# Side-chain substitutions in a minibinder against a Sel1 repeat protein

A helical tyrosine, neighboured by asparagines, marked the binding site on the target, a Sel1 repeat family protein from a Gammaproteobacteria bacterium. The binder was a 66-residue minibinder that met this site with two helices. Every structure and binding outcome described here was computed, and none was measured.

Target sequence: MSAVAAPEQQVTVDLAGLQRNAQAGDRMAQYNLGVLCETGRHGVPMDKAEAVRWYRKSAEQGYENAQYNLGVLYLRGEGVEENREAALHWLGLAADQLNPAAISALEKLGVQKPDPDGE

Starting binder sequence: DDEDFIRELRILQIRRQPEKIKSAKKRYESVAESGGSDSEEELEEISYELYHLELSYQLKLEALNQ

Backbone model:
């Protein structure tokens, strides 16, 4: 049972453009190339290790969606050796950017965030 | 079950995407209404952001439905 709506607008996958922009350091292109690698669609073979590499590049630039996805991959050891400490690190950075999914994930994992108003 | 937990985490992220798209569309409309000579580049930047937000949403929905 799907909990999400279909996208309002279908877009064309410009794989060559994504690859070019990701190589040039564009964090959104890096993230989406990572999604393609993780799911193995639109002519891209599924390769979760490659997805991790792209997500990490994007996450290191502060892109919260990539930080969240990378954290989740570390929880299961998908494309990377399972590592709870790494997972909490990346989820924590996404939560610091007020990603509600990351905040919820940390709560479910039993991790207390620093109080943002206590600075 | 770990698989159920991971699936729920992925669904939580996907459910955020429509609001991010809506916010970007509102920014586009605001810049387009102001109409200055510098707005063309800003409109292109927002369009690029919208392309990526829509793309990731589409890809994740495809993965959930397949």
């Amino acid at each position: 049972m799907s909990a999400v709506a279909a996208p309002e607008q279908q877009v064309t996958v410009d794989l060559a453009g994504l690859q070019r922009n990701a190589q040039a350091g564009d964090r959104m292109a890096q993230y989406n190339l990572g999604v393609l690698c993780e799911t193995g669609r639109h002519g891209v073979p599924m390769d979760k290790a490659e997805a991790v590499r792209w997500y990490r590049k994007s996450a290191e630039q502060g892109y919260e969606n990539a930080q969240y996805n990378l954290g989740v991959l570390y929880l299961r050891g998908e494309g990377v050796e399972e590592n709870r400490e790494a997972a909490l690190h990346w989820l924590g950075l996404a939560a610091d950017q007020l990603n509600p999914a990351a905040i919820s994930a940390l709560e479910k994992l039993g991790v207390q965030k620093p109080d943002p108003d206590g600075e | 079950d770990d698989e159920d937990f991971i699936r729920e985490l992925r669904i939580l992220q996907i459910r955020r995407q429509p609001e991010k798209i809506k916010s970007a569309k509102k920014r586009y409309e605001s810049v387009a209404e102001s109409g200055g000579s510098d707005s063309e580049e800003e409109l292109e930047e927002i369009s690029y952001e919208l392309y990526h937000l829509e793309l990731s949403y589409q890809l994740k929905l495809e993965a959930l439905n397949q």

Each variant was compared with the template, the best design up to that point. Substitutions were always in the binder, and the contact partners named belong to the target.

## 1. Positions 10 and 13

In the first helix, arginine 10 was changed to leucine and glutamine 13 to arginine. Arg10 had formed salt bridges with the target's Glu38 and Glu78, while Gln13 had hydrogen-bonded to Asn65 and Asn69 and lain against Tyr68.

The modelled interaction got much weaker. Leu10 touched Val72 but could form no salt bridges, and Arg13 lost the bonds to Asn69 and the Asn65 backbone. Either loss could have been responsible.

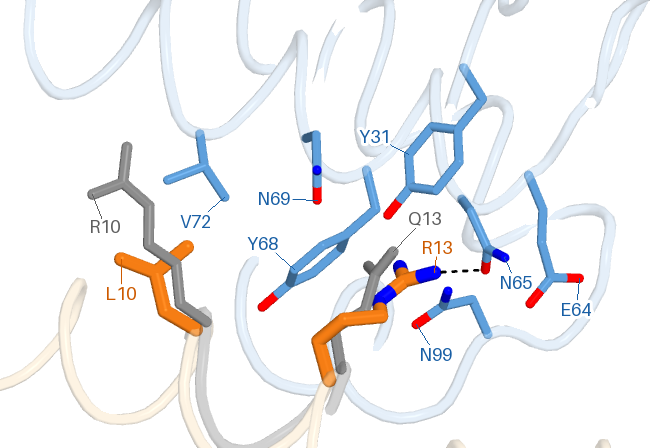
Arginine 10 to leucine and glutamine 13 to arginine near Asn65, Tyr68, Asn69 and Val72, with old side chains gray, new ones orange and target residues blue. Only one of the repeated predictions is pictured each time, with dashes for its possible hydrogen bonds; the description keeps to bonds found in a majority of the models.

## 2. Positions 9, 20 and 49

This variant took leucine 9 to phenylalanine, lysine 20 to tyrosine and glutamate 49 to glutamine. Leu9 had contacted the target's Tyr68, Val72 and Ala105, Lys20 had bonded to Glu64 and Asn65, and Glu49 had rested on Met28.

It was a poorer predicted binder. Phe9 and Gln49 kept their partners, but Tyr20 offered Glu64 only a hydrogen bond, and the binder's Arg16 also lost its salt bridge there. Leaving that carboxylate unpaired may have been the cost.

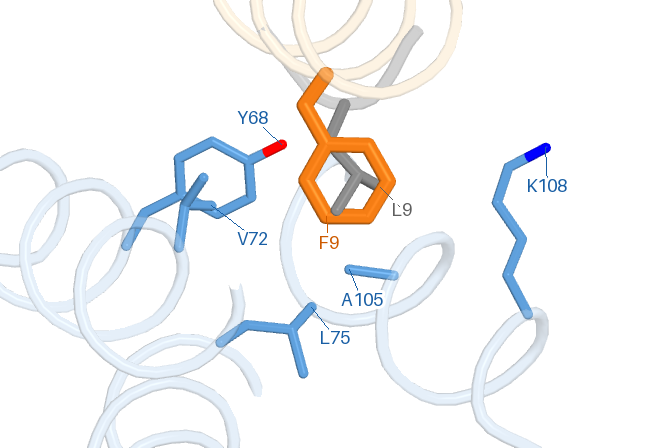
Leucine 9 to phenylalanine beside the target's Tyr68, Val72 and Ala105.

## 3. Positions 16 and 62

Arginine 16, which paired with the target's Glu64 and touched Asn99 and Pro100, was changed to lysine. Glutamate 62 to threonine replaced a second-helix residue bonded to Arg41 and His42.

The pair was predicted to be harmless. Lys16 retained only Pro100, and Thr62 only leaned on Arg41. A new hydrogen bond from the binder's Gln13 to Tyr31 may have offset the losses.

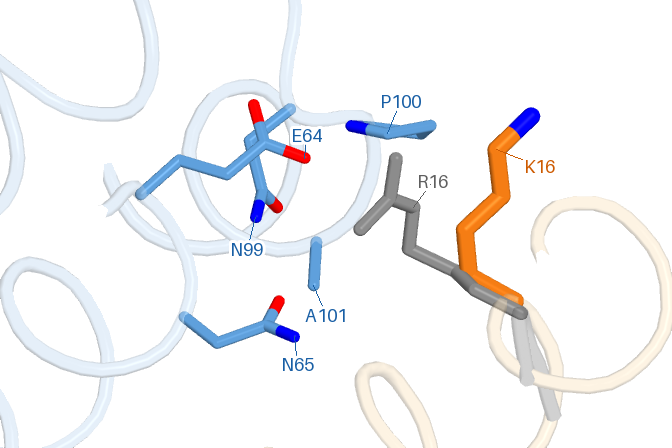
Arginine 16 to lysine near the target's Glu64, Asn99 and Pro100.

## 4. Positions 52, 60 and 66

The substitutions were histidine 52 to methionine, lysine 60 to glutamine and glutamine 66 to alanine. In the second helix, His52 had sat against the target's Met28 and Ala29 and bonded to Asn32, and Lys60 had touched Val35. The terminal Gln66 had lain on Arg41.

Together they were expected to enhance affinity, and the variant became the template. Met52 extended to Leu18 while keeping the backbone bond to Asn32, Gln60 hydrogen-bonded to Tyr31, and Ala66 only grazed Arg41. Either the added nonpolar contact or the new bond could explain the gain.

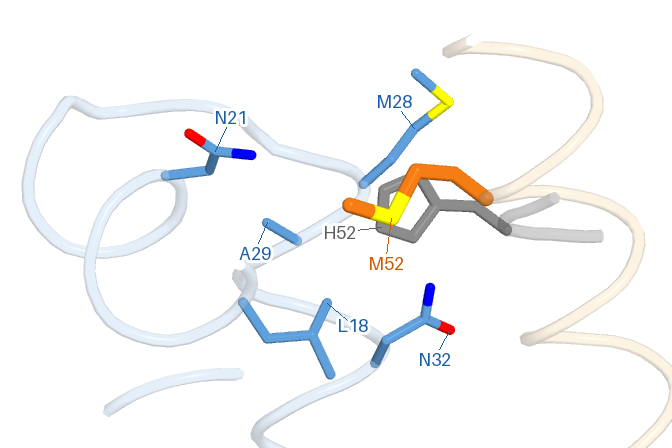
Histidine 52 to methionine among the target's Leu18, Met28, Ala29 and Asn32.

## 5. Positions 52, 55 and 59

Methionine 52 to arginine, leucine 55 to arginine and leucine 59 to isoleucine altered one face of the second helix. That face had covered the target's Val11, Leu18, Met28, Ala29, Asn32, Val35 and Leu36.

This was a far poorer predicted binder, and it could not be placed reliably on the target. No contacts could be assigned, but burying two positive charges against a largely nonpolar surface was a plausible cause.

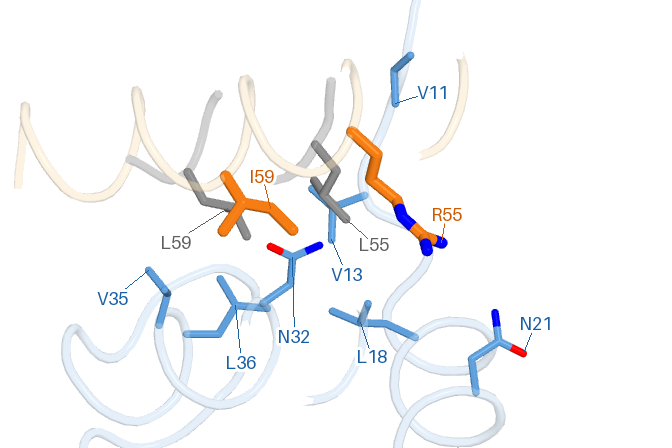
Leucine 55 to arginine and leucine 59 to isoleucine, with the target's Val11, Leu18, Asn32, Val35 and Leu36.

## 6. Positions 13 and 58

Glutamine 13 was changed to glycine and glutamine 58 to aspartate. The former had engaged the target's Tyr68 and Asn69, and the latter had hydrogen-bonded to the Val11 backbone.

The modelled interaction got weaker. Gly13 scarcely reached Tyr68, and Asp58 touched Val11 without bonding to it. Both replacements were probably too short, and glycine also tends to destabilize helices.

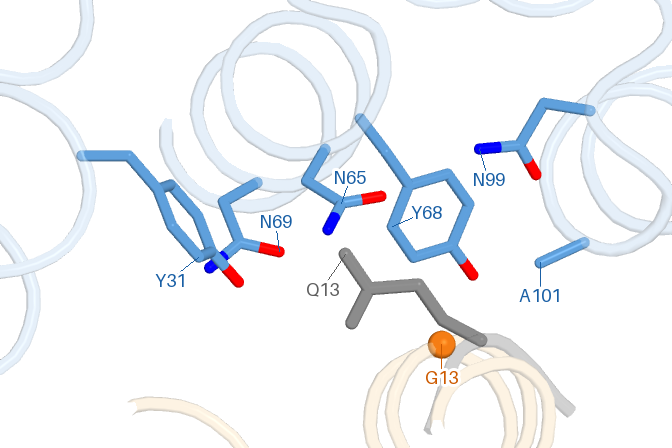
Glutamine 13 to glycine near the target's Tyr68, Asn69 and Ala101.

## 7. Positions 53, 55 and 66

Leucine 53 to isoleucine, leucine 55 to methionine and alanine 66 to glycine were combined. Leu55 had nestled against the target's Val11, Leu18 and Asn32, whereas the other two had made only glancing contacts.

The set was expected to reduce affinity. Met55 kept the leucine's partners and added Val13, so the local contacts did not explain the decline. Some polar contacts of the first helix lapsed, including the bond from the binder's Gln17 to Asn65.

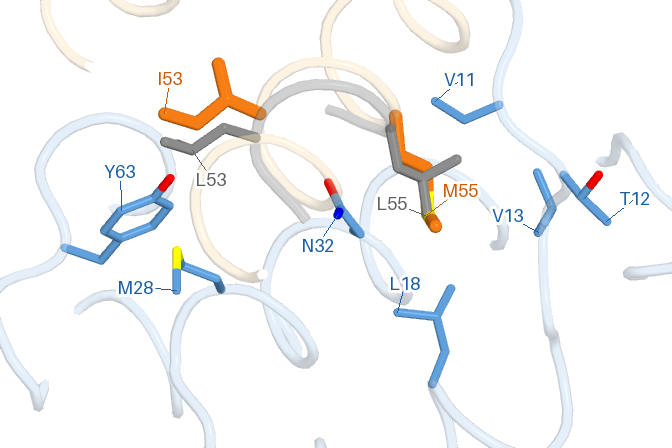
Leucine 53 to isoleucine and leucine 55 to methionine, with the target's Val11, Val13, Leu18, Met28 and Asn32.

## 8. Positions 13, 20 and 55

This variant carried glutamine 13 to asparagine, lysine 20 to arginine and leucine 55 to phenylalanine. The original residues had engaged, respectively, the target's Tyr68 and Asn69, Glu64 and Asn65, and Val11, Leu18 and Asn32.

The changes were predicted to be harmful. Arg20 preserved the lysine's bonds, but the shorter Asn13 bonded to Asn99 in place of Asn69. Phe55 added Val13, while the binder's Tyr51 lost its bond to the Asp14 backbone and Met52 left Leu18, suggesting that the ring disturbed its neighbours.

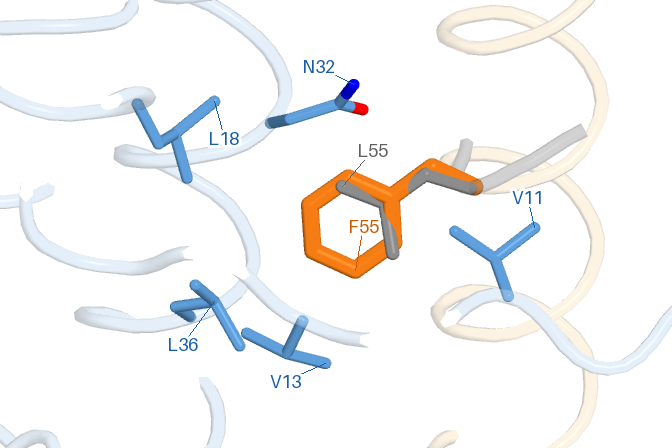
Leucine 55 to phenylalanine among the target's Val11, Val13, Leu18 and Asn32.

## 9. Positions 10 and 54

Arginine 10 was changed to leucine and glutamate 54 to arginine. In this template Arg10 paired with the target's Glu38, and Glu54 merely brushed Val11.

The result was a better predicted binder and was adopted as the template. Leu10 made little contact, while Arg54 lay along Gln9 and Val11 and hydrogen-bonded to Gln9. Its reach toward the target's N-terminal loop may have helped, although the substitutions were not separated. The Glu38 salt bridge appeared dispensable.

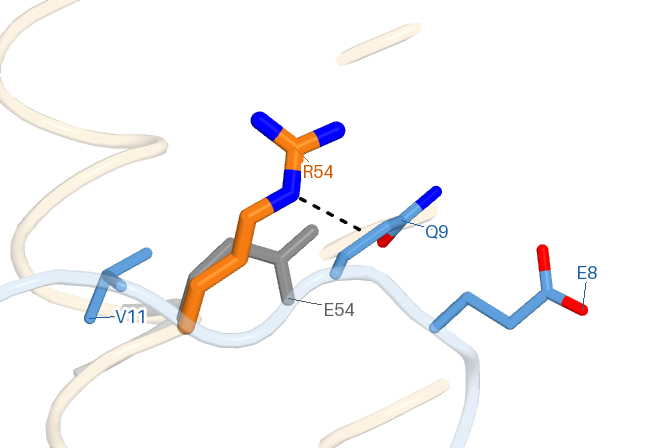
Glutamate 54 to arginine beside the target's Glu8, Gln9 and Val11.

## 10. Positions 6, 13 and 63

Isoleucine 6 to glutamate, glutamine 13 to arginine and alanine 63 to isoleucine were introduced together. Ile6 had rested on the target's Arg76, Gln13 had engaged Tyr68 and Asn69, and Ala63 had skimmed Thr39.

The modelled interaction got weaker. Glu6 took over the Arg76 salt bridge from the binder's Glu3, Arg13 bonded to Tyr31 and Asn69, and Ile63 settled on Thr39. The binder's Leu9 lost Ser104 and Ala105, perhaps because the bulkier arginine shifted the helix.

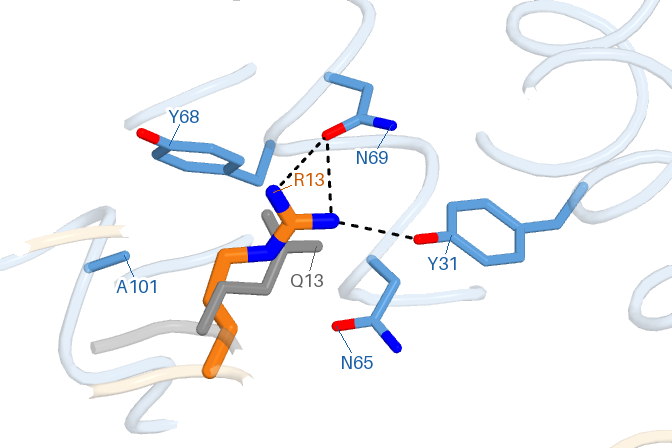
Glutamine 13 to arginine with the target's Tyr31, Tyr68, Asn69 and Ala101.

## 11. Positions 6 and 13

Isoleucine 6 to glutamate and glutamine 13 to arginine were repeated with Ala63 left in place. They again replaced contacts with the target's Arg76, Tyr68 and Asn69.

This pair was expected to reduce affinity sharply. The new residues formed the same polar bonds as before, but the binder's Tyr57 lost its bond to the Ala5 backbone and Leu59 left Asn32. Comparison with variant 10 suggested that Ile63 had softened the damage, possibly through its contact with Thr39.

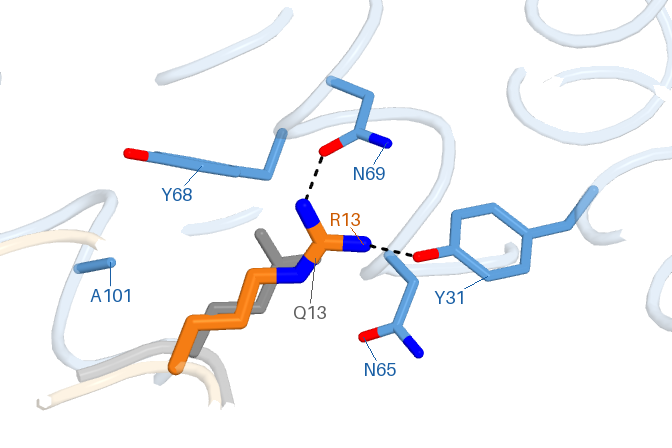
Glutamine 13 to arginine near the target's Tyr31, Asn65, Tyr68 and Asn69.

## 12. Positions 13, 32 and 58

Glutamine 13 to arginine was combined with alanine 32 to lysine and glutamine 58 to lysine. Gln13 had met the target's Tyr68 and Asn69, Ala32 had no stable partner, and Gln58 had bonded to the Val11 backbone.

Again the modelled interaction got much weaker. Arg13 kept the glutamine's partners and Lys32 found none, while Lys58 touched Val11 and Val13 without the backbone bond. The binder's Arg16 lost Glu64 and Gln97. Every variant with Arg13 had fared poorly, suggesting that its size or charge was unsuitable even when its hydrogen bonds formed.

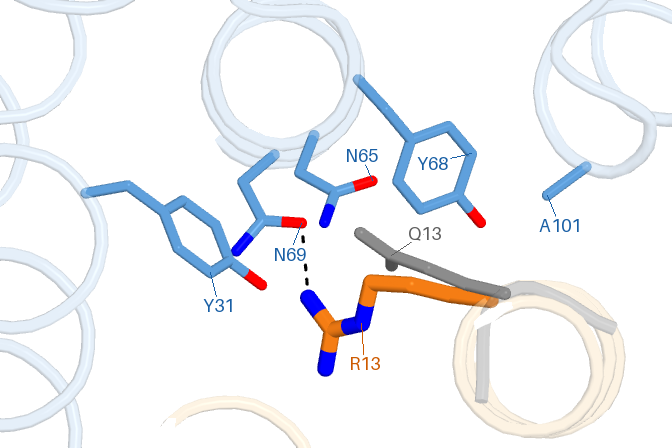
Glutamine 13 to arginine beside the target's Tyr68 and Asn69.

## 13. Positions 6, 8 and 18

The first helix received isoleucine 6 to glutamate, glutamate 8 to lysine and proline 18 to lysine. Only Ile6 had a consistent partner, the target's Arg76.

These were predicted to be helpful, and the variant became the template. Glu6 paired with Arg76, again in place of the binder's Glu3, while Lys8 grazed Ser104 and Lys18 stayed clear of the target. Removing a helix-breaking proline may have contributed, as may a new salt bridge from the binder's Glu62 to Arg41. The result also pointed to Arg13, more than Glu6, as the liability in variants 10 and 11.

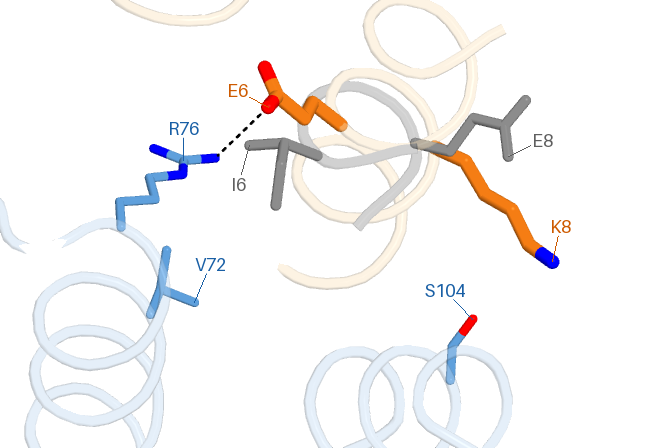
Isoleucine 6 to glutamate and glutamate 8 to lysine, with the target's Val72, Arg76 and Ser104.

## 14. Positions 12, 17 and 61

Leucine 12 was changed to tryptophan, glutamine 17 to leucine and leucine 61 to tyrosine. Leu12 had covered the target's Pro100 and Ala101, Gln17 had bonded to Asn65, and Leu61 had lightly touched Ala5 and Ala6.

The variant was a poorer predicted binder. Trp12 kept the same partners, and Tyr61 spread along Val4 to Pro7. However, Leu17 could not bond to Asn65, and the binder's Lys20 lost its bond there too. Extra contact with a probably flexible tail apparently did not compensate.

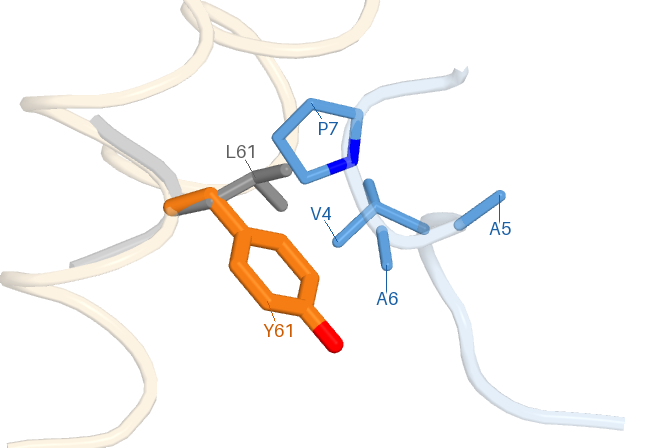
Leucine 61 to tyrosine along the target's Val4, Ala5, Ala6 and Pro7.

## 15. Positions 11 and 58

Isoleucine 11, which had no regular partner, was changed to lysine. Glutamine 58 to arginine replaced a residue that touched the target's Gln10 and bonded to the Val11 backbone.

Predicted affinity was essentially unchanged. Lys11 remained free, and Arg58 preserved the backbone bond that aspartate and lysine had lost. That bond may have mattered more than which residue supplied it.

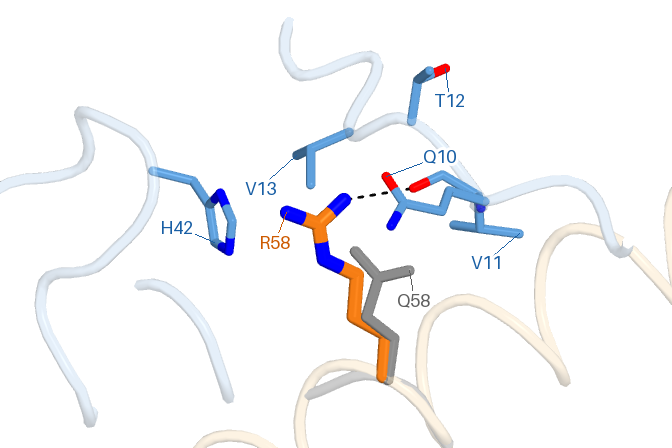
Glutamine 58 to arginine near the target's Gln10, Val11 and Val13.

## 16. Positions 6 and 52

Glutamate 6 to methionine and methionine 52 to glutamate were tested together. Glu6 had paired with the target's Arg76, and Met52 had contacted Leu18, Met28, Ala29 and Asn32.

The exchange was predicted to be harmless. Met6 gave up the salt bridge. Glu52 lost Leu18 and approached the like-charged Asp26, but it gained a side-chain hydrogen bond to Asn32 that may have balanced this. Position 52 therefore did not seem to require a nonpolar residue.

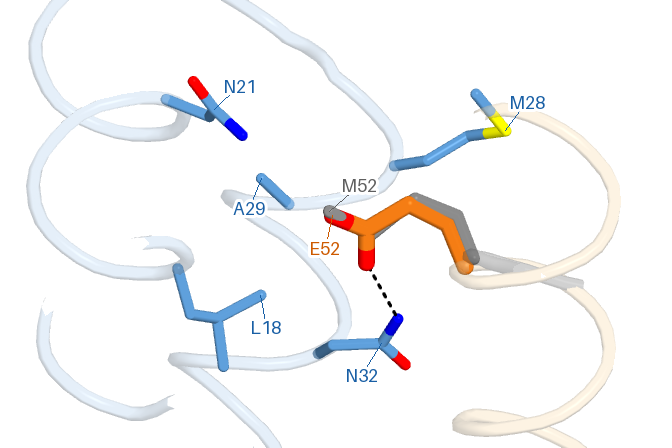
Methionine 52 to glutamate among the target's Leu18, Met28, Ala29 and Asn32.

## 17. Positions 17, 59 and 62

The substitutions were glutamine 17 to glutamate, leucine 59 to phenylalanine and glutamate 62 to glutamine. Gln17 had bonded to the target's Asn65, Leu59 had covered Val35 and Leu36, and Glu62 had engaged Arg41 and His42.

The modelled interaction stayed about as strong. Glu17 kept the Asn65 bond, Phe59 added Val13 and Asn32, and Gln62 retained a hydrogen bond to Arg41. The binder's Leu55 lost Leu18, so gains and losses may have cancelled.

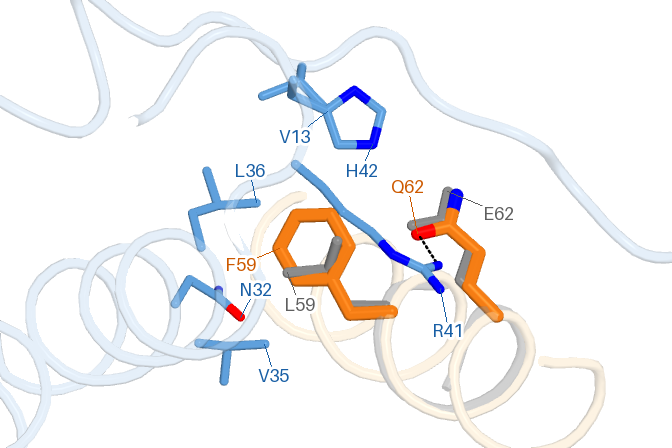
Leucine 59 to phenylalanine and glutamate 62 to glutamine, with the target's Val35, Leu36, Arg41 and His42.

## The resulting design

Variant 13, which also carried the substitutions of variants 4 and 9, was the best overall. It was a far better predicted binder than the starting design, with a confidently modelled interface.

Final binder sequence: DDEDFERKLLILQIRRQKEKIKSAKKRYESVAESGGSDSEEELEEISYELYMLRLSYQLQLEALNA

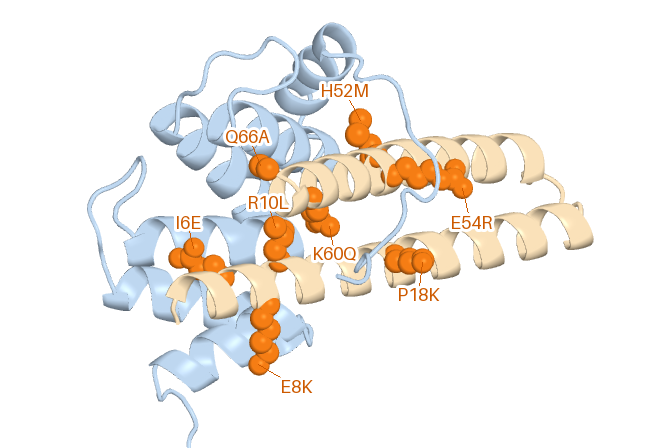
The final complex, with the target pale blue, the binder pale orange and side chains that differ from the start as orange spheres.

## What the predictions favored

Because substitutions came in groups, these preferences were inferred. On the binder's first helix, the predictions favored glutamine at 13 against the target's Tyr68 and Asn69, a hydrogen-bonding residue at 17 for Asn65, and lysine at 20 for Glu64. Arg16 also paired with Glu64, although lysine was tolerated there. Leucines at 9 and 12 covered the surface around Ala101.

On the second helix, they favored leucine at 55 against the target's Val11 and Leu18, leucine or phenylalanine at 59 over Val35 and Leu36, and glutamine or arginine at 58 to bond with the Val11 backbone. Methionine or glutamate served at 52. Arg54 and Gln60 each arrived with a predicted gain, while the binder's Tyr48 and Tyr51, never varied, bonded to Asp26 and the target's N-terminal loop.

The salt bridges at binder positions 6, 10 and 62 appeared optional. The predictions disfavored variants that replaced Gln13, especially with arginine, replaced Leu55, placed arginines at both 52 and 55, or gave up the bonds at 17 and 58, even when new contacts formed elsewhere.